Substitutions in a minibinder against cyanophage baseplate protein gp18

A proline, its ring set into a short stretch of helix, marked one side of the binding site on the target, a cyanophage baseplate Pam3 plug gp18 domain-containing protein from unclassified Caudoviricetes. The binder was a 69-residue miniprotein. All structures and outcomes here were computed, so each verdict reflects a prediction about the interface and not a measured affinity.

Target sequence, possibly a single domain: MIRIEFDPTNYNQLFSVILDSVEYMFHLSWNNSLSKRGFRESGWELTIYDPVLFDINDFLNSGEAQYDALIQGATKLMPNTQILNNSYFTKLPTGVLFCGDRSPEKGLSDEEYYIGLDNFGVGKRFDLYYTTREEALSL

Starting binder: QRTVDFTFEIPKSDDPAKLIASALKEFELLVEEIKDDDDDDIDNYEMFRVFFENVDDKTLRATLRVIVN

Backbone model:
């Protein structure tokens, strides 16, 4: 299992990640566009791109989705939830990418049981992990 | 899309990977039993979420929600 490093104070970031010896470009961003509907409607989103096809200059200048490089579109990050739809998208790794909960004893009834601005990253309640299914089952 | 929930009791752990692994291990054992009963829809799952509830000082209840196409 690996912990994926990112800057929890940067609400719109691009970084490379190696999963199963394959490089991916991760776009991790805070989507506040639904905040008018309630606090829990906003969230962190992860988009996964092919780094060979991804044009970083076009992305920074236009802000539009890189459809040719897109592997999996923006997915809202939820606690203990498989992020990868790897049966549907063929370029994804076969393991489990998830936001792990370090305080599961607080349960579903905790009003803070969602991934927000102040509880995601190193030393926080939720963090980003990847594991192969083989490795997970051997624990 | 449909969802199906499976519930297990697992040991508490501070390691998120062990919690996910425990839930997946219980689910894999259940899926093996279901295959013998001709339930093919569960074999095609690709997305899942785990919910945890406190049971006692040593035990969590884990609910594995599987999305089935």

In the starting model, the binder met that proline, the target's Pro104, with side chains from its first helix and its second and third strands. The helix also lay across target residues including Phe98 and Tyr129, while the second strand formed backbone hydrogen bonds with the target's Asn80 and Gln82. Each mutant carried one substitution in the binder and was compared with the running best, initially the starting design.

1. The first mutant had isoleucine in place of Leu60, a third-strand residue that rested on the target's Pro104. It underperformed in silico, and no reliable binding pose emerged. Isoleucine is the same size as leucine but branches closer to the backbone, so the fit against the proline may have depended on shape as well as hydrophobicity.

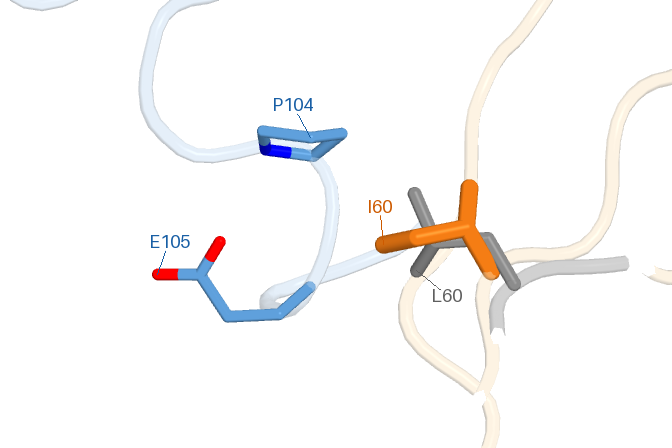
Isoleucine (new side chain, orange) in place of Leu60 (old side chain, gray), overlaid on the earlier pose beside the target's Pro104 and Glu105 (blue). Here and below, any dashes link polar atoms that lie close in one sampled model; a bond that most other predictions lack is treated as absent in the text.

2. Proline was put in place of Met47, which lay in the second strand and touched the target's Gln82, Leu84 and Asn85. The substitution was expected to reduce affinity, and the binder could not be placed with confidence. Proline restricts the backbone and lacks an amide hydrogen, which could have distorted the strand where it ran alongside the target.

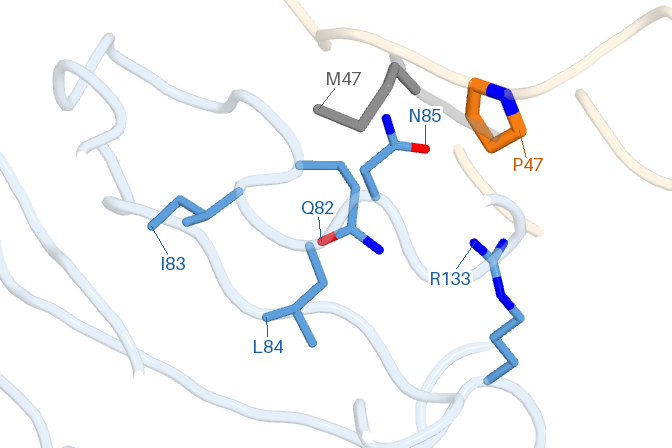
Proline in place of Met47, overlaid on the earlier pose near the target's Gln82, Leu84 and Asn85.

3. Next came isoleucine in place of Phe48. This second-strand residue contacted the target's Gln82 and Val96 and shared a backbone hydrogen bond with Gln82. The mutant underperformed in silico, leaving its pose uncertain. Isoleucine can make the same backbone bond and generally suits strands, so the missing aromatic ring was the likelier cause.

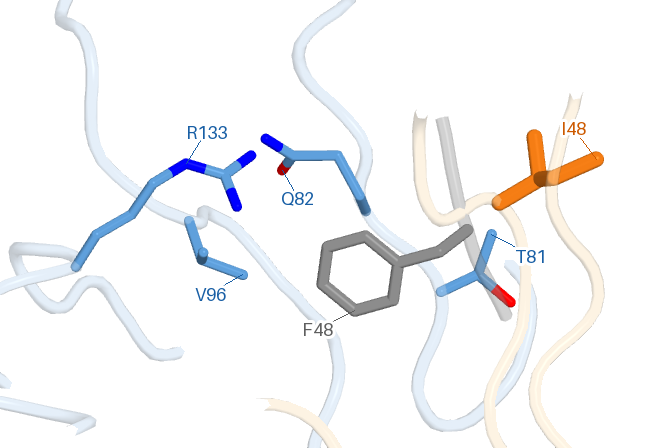
Isoleucine in place of Phe48, overlaid on the earlier pose with the target's Gln82 and Val96.

4. Phenylalanine was tried in place of Glu28, a first-helix residue touching the target's Leu137. Predicted affinity was essentially unchanged, and the substitution was not kept. The ring lay against the target's Arg133, Ala136 and Leu137, while the binder's Glu46 lost touch with the target's Ser87. Gains and losses may have cancelled, a reminder that a broader hydrophobic contact need not improve a design.

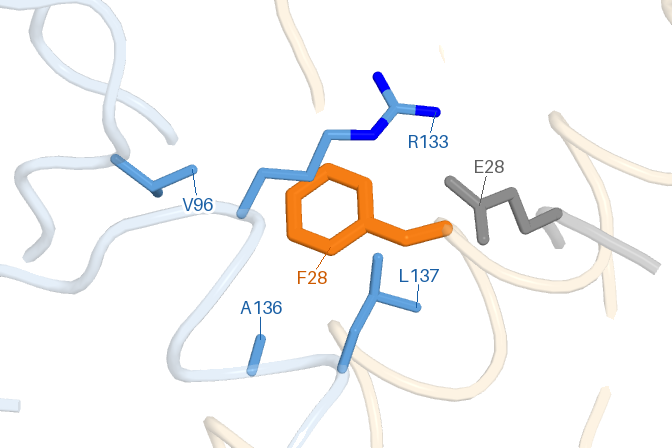
Phenylalanine in place of Glu28, with the target's Arg133, Ala136 and Leu137.

5. This mutant carried leucine in place of Phe48, the strand residue beside the target's Gln82 and Val96. It was expected to reduce affinity and gave no dependable pose. With isoleucine and leucine both falling short, the position seemed to need the reach or flat face of phenylalanine, whichever way an aliphatic replacement branched.

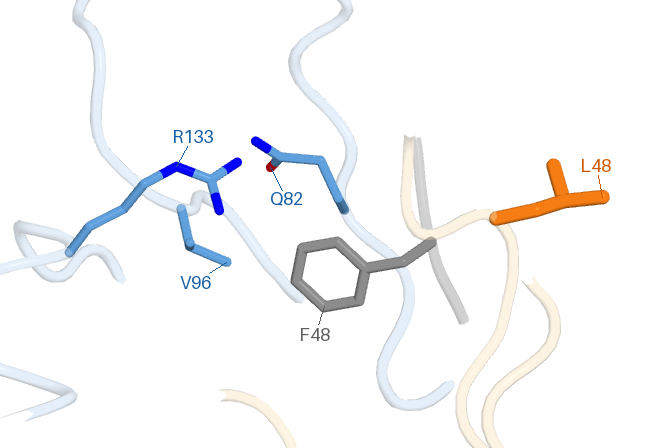
Leucine in place of Phe48, overlaid on the earlier pose near the target's Gln82 and Val96.

6. In the first helix, glutamine went in place of Leu19, another neighbor of the target's Pro104. The mutant underperformed in silico, and its position on the target was unresolved. A proline ring offers a nonpolar surface, so a polar amide was probably a poorer partner for it than leucine.

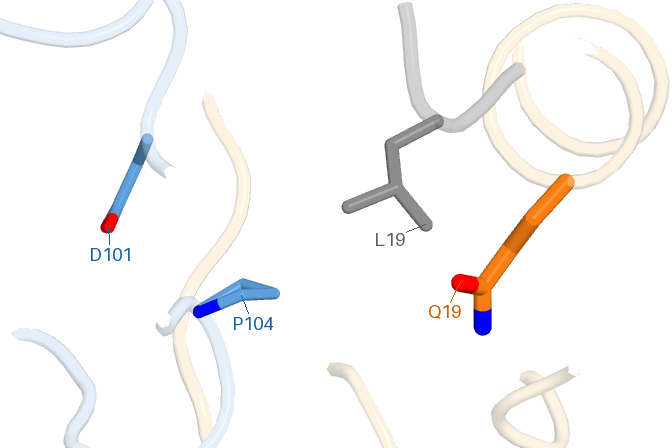
Glutamine in place of Leu19, overlaid on the earlier pose beside the target's Asp101 and Pro104.

7. Methionine was introduced in place of Ile20, which sat in the first helix against the target's Asn80 and Phe98. The mutant outperformed the starting design in silico by a wide margin and became the running best. Methionine kept the same partners, but nearby binder residues found new ones on the target: Pro16 reached Asp101, Ala17 reached Tyr129, and Ala21 reached Met1. A flexible, unbranched side chain, also well suited to a helix, may have let this whole segment settle more snugly.

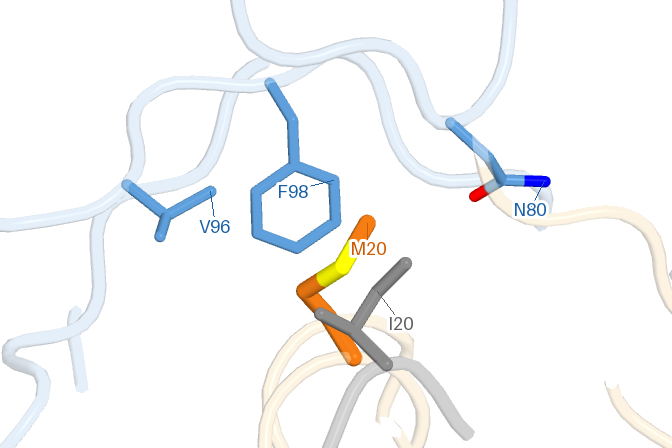
Methionine in place of Ile20, with the target's Asn80, Val96 and Phe98.

8. With Met20 now present, proline was again put in place of Met47, which in this design had no consistent contact with the target. A large reduction in affinity was expected. The proline touched the target's Arg133, but the adjacent binder residue Phe48 shifted from the target's Gln82 and Val96 toward Thr81, and the binder's Tyr45 lost a hydrogen bond to Arg133. Since proline fared poorly whether or not Met47 had been in contact, a disturbed strand was the likeliest explanation.

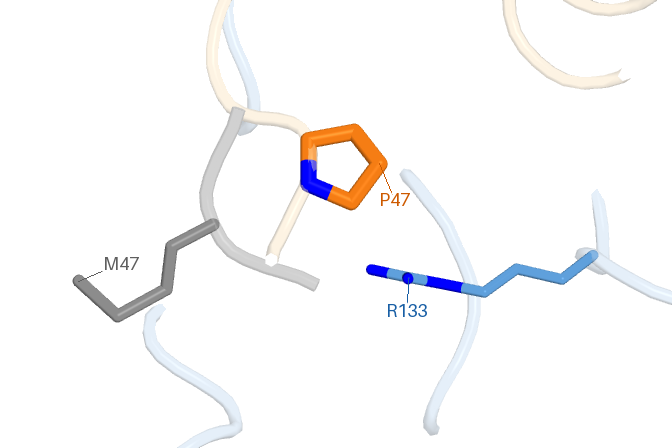
Proline in place of Met47 near the target's Arg133, with the earlier binder overlaid on the new pose.

9. Asparagine was tested in place of Ala17, whose methyl group in the first helix met the target's Met1 and Tyr129. The mutant underperformed badly in silico, with no trustworthy pose. Asparagine is larger, more polar and less favorable in a helix than alanine, and it may simply have had too little room here.

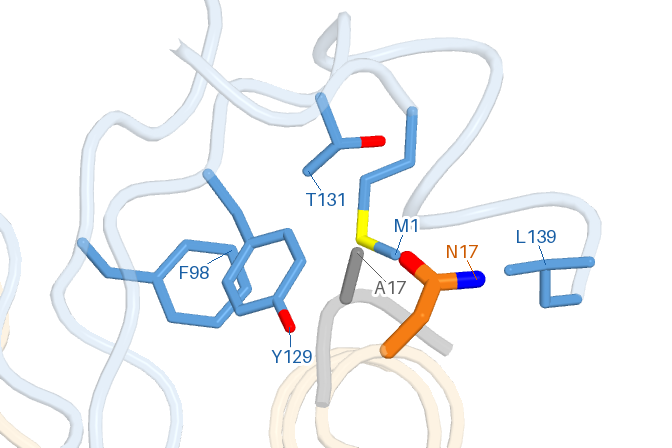
Asparagine in place of Ala17, with the target's Met1, Phe98, Tyr129 and Thr131.

10. Farther along the helix, histidine went in place of Leu24, which in the running best lay against the target's Val96 and Ala136. This was expected to reduce affinity sharply, and the model settled on no clear binding mode. Both partners are small and nonpolar, so they probably offered nothing to satisfy the nitrogens of a histidine ring.

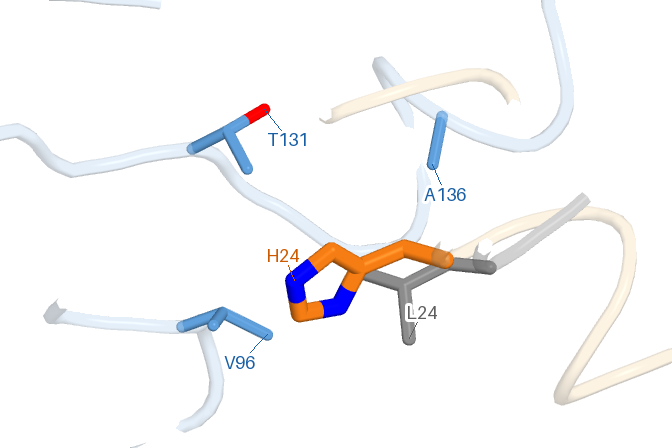
Histidine in place of Leu24, overlaid on the earlier pose near the target's Val96, Thr131 and Ala136.

11. Leucine was placed in the second strand in place of Phe52, which touched the target's Asn80 and Pro104. In silico, the mutant underperformed by a wide margin and could not be positioned reliably. Aromatic faces often stack well against proline rings, and the smaller leucine probably could not reproduce that contact.

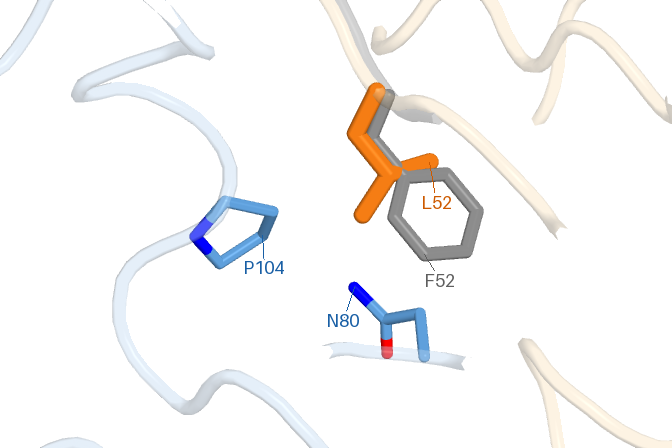
Leucine in place of Phe52, overlaid on the earlier pose with the target's Asn80 and Pro104.

12. The next mutant had proline in place of Glu46, a second-strand residue that formed a salt bridge with the target's Arg133. Affinity was expected to fall steeply. Proline made no lasting contact, and in the helix the binder's Ala17 and Ala21 lost the target's Tyr129 and Met1, respectively. The substitution both removed a charge and constrained the backbone, and either effect could have been responsible.

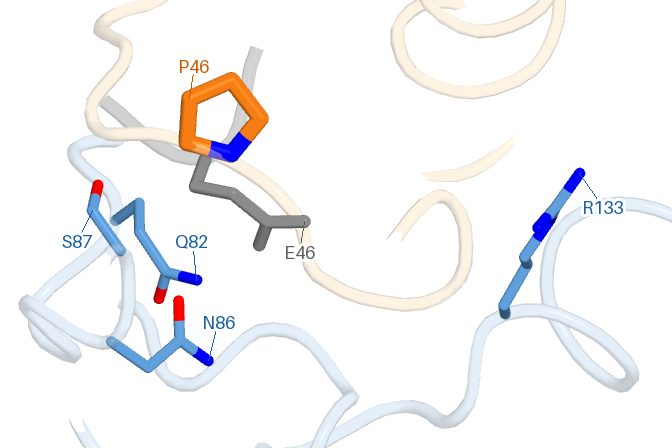
Proline in place of Glu46, with the target's Gln82, Ser87 and Arg133.

13. Leucine was tried in place of Pro16, which nestled early in the first helix against the target's Gly100, Asp101, Arg102 and Tyr129. The mutant underperformed greatly in silico, and no convincing pose was found. Proline often suits the start of a helix, and its compact ring may have fitted this close approach to the target better than a protruding leucine.

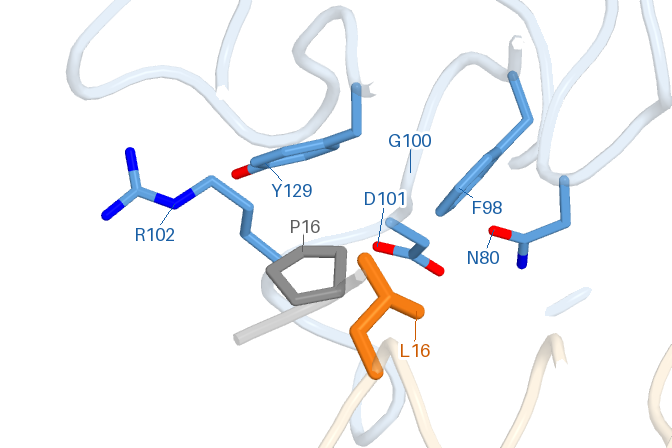
Leucine in place of Pro16, with the target's Gly100, Asp101, Arg102 and Tyr129.

14. Valine went in place of Ala17, next to the target's Met1 and Tyr129. The substitution was expected to reduce affinity greatly. Valine kept both partners and added the target's Thr131, but the binder's Ala21 lost the target's Met1, and its Leu24 lost Val96. Extra bulk may have nudged the helix out of position. Because nonpolar valine and polar asparagine both did poorly, size or helix preference seemed more important than polarity.

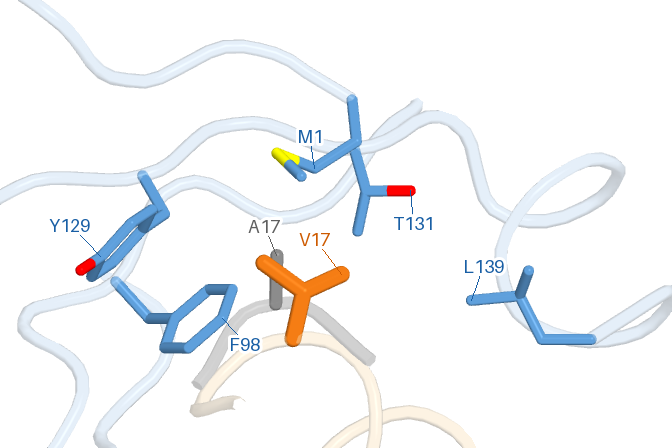
Valine in place of Ala17, with the target's Met1, Tyr129 and Thr131.

15. In the second strand, leucine was put in place of Phe51, which contacted the target's Leu108. The mutant performed about as well as the running best in silico and was not carried forward. Leucine retained the contact with Leu108, with some reshuffling elsewhere. Unlike positions 48 and 52, this one appeared to be satisfied by a nonpolar side chain without a ring.

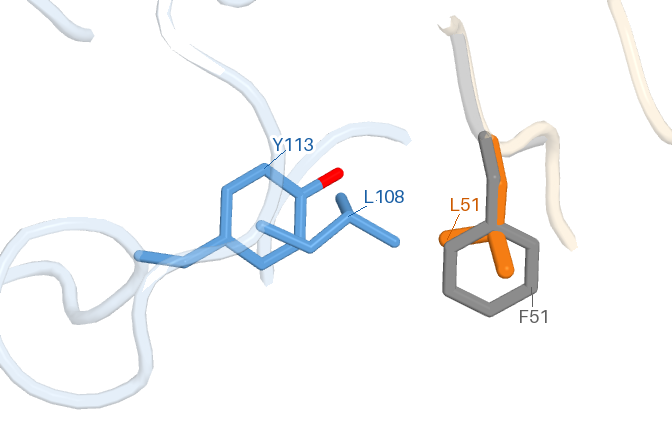
Leucine in place of Phe51, with the target's Leu108 and Tyr113.

16. Tryptophan was introduced in place of Phe52, the strand residue against the target's Asn80 and Pro104. This was expected to enhance affinity, and the mutant, carrying both Met20 and Trp52, became the running best. Tryptophan stayed on Pro104 but no longer touched Asn80. Elsewhere, the binder's Glu46 gained a hydrogen bond to the target's Ser87, while its Tyr45 lost one to Arg133. The order of leucine, phenylalanine and tryptophan suggested that a broader aromatic face covered the proline better.

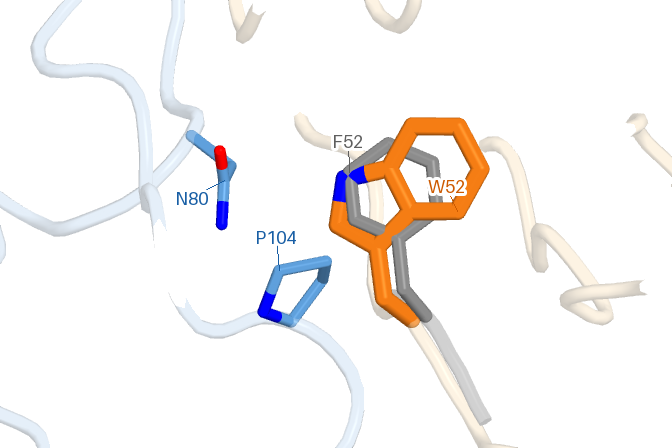
Tryptophan in place of Phe52, with the target's Asn80 and Pro104.

17. On this new background, valine was again tested in place of Ala17, which still met the target's Met1 and Tyr129. The mutant underperformed severely in silico. As before, valine reached the target's Thr131 while the binder's Ala21 lost Met1, and this time the binder's Pro16 also lost the target's Asp101. The recurring pattern supported the idea that added bulk here unsettled the neighboring helix contacts.

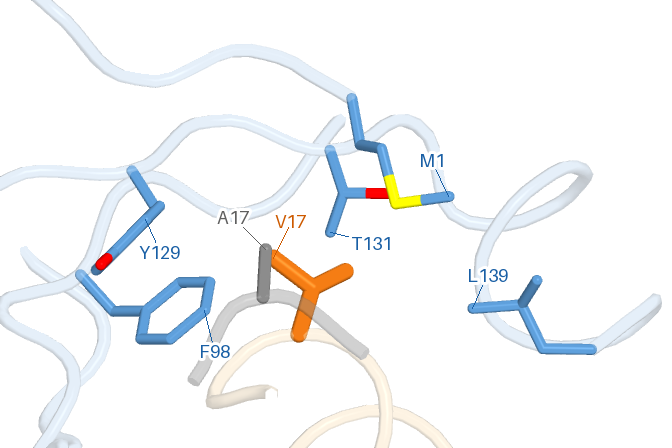
Valine in place of Ala17, shown among the target's Met1, Phe98, Tyr129 and Thr131.

18. Histidine was likewise retried in place of Leu24, still adjacent to the target's Val96 and Ala136. A large drop in affinity was expected, and the pose was again uncertain. The same result on both backgrounds pointed to a local mismatch between a rigid, polar ring and a nonpolar patch.

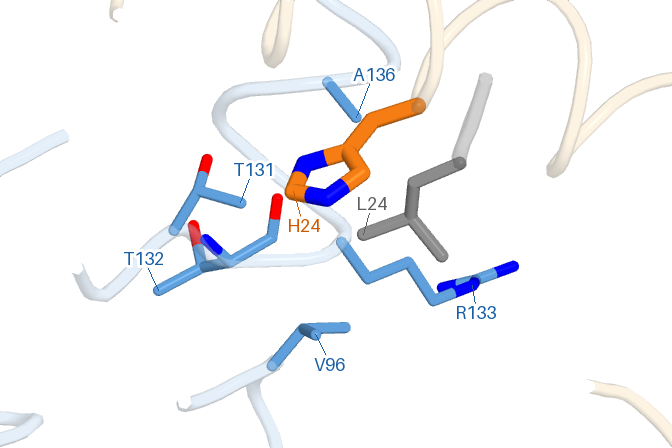
Histidine in place of Leu24, overlaid on the earlier pose with the target's Val96, Arg133 and Ala136.

19. Asparagine went in place of Tyr45, a second-strand residue with no persistent target contact in the running best. Predicted affinity was about the same, so the substitution was not kept. Asparagine touched the target's Asn86 and made a hydrogen bond to Ser87 involving the backbone, while the binder's Glu46 lost its own bond to Ser87. One polar contact may simply have replaced another.

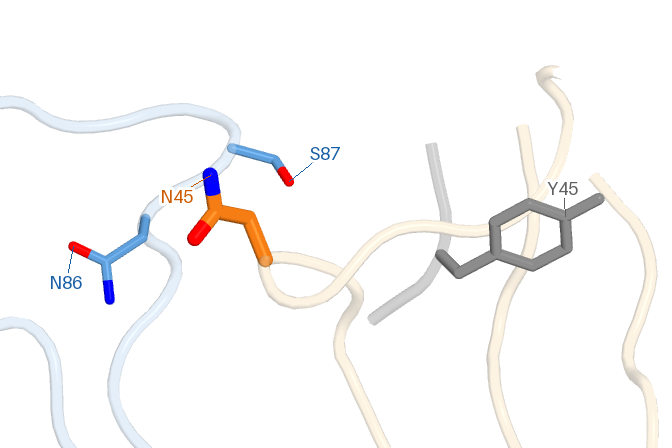
Asparagine in place of Tyr45 near the target's Asn86 and Ser87, with the earlier binder overlaid on the new pose.

The best design overall was mutant 16, with methionine in place of Ile20 and tryptophan in place of Phe52. It far outperformed the starting design in silico, and its interface was predicted with confidence.

Final binder: QRTVDFTFEIPKSDDPAKLMASALKEFELLVEEIKDDDDDDIDNYEMFRVFWENVDDKTLRATLRVIVN

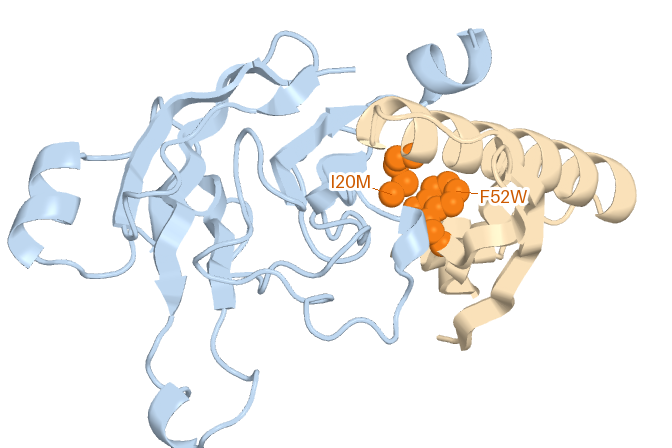
The final complex, with the target in pale blue, the binder in pale orange, and the substituted side chains Met20 and Trp52 as orange spheres.

For this target, the predictions favored a closely fitted helix beside an undistorted strand. On the binder's helix, that meant compact residues at Pro16 and Ala17, near the target's Tyr129, and a flexible methionine at position 20, over the target's Asn80, Val96 and Phe98. A nonpolar leucine was preferred at position 24, against the target's Val96 and Ala136. Around the target's Pro104, the preferred binder residues were a broad aromatic at position 52, best of those tried being tryptophan, and leucines at 19 and 60, although Leu19 made no direct contact in the final model.

Along the strand, the predictions favored keeping Phe48 and the backbone pairing of the binder's Phe48 and Val50 with the target's Gln82 and Asn80. Binder positions 28, 45 and 51 each tolerated the one alternative tried, without benefit. The changes they disfavored were extra bulk at 16 or 17, polar side chains at 19 or 24, isoleucine at 60, aliphatic replacements for the rings at 48 or 52, and proline at 46 or 47.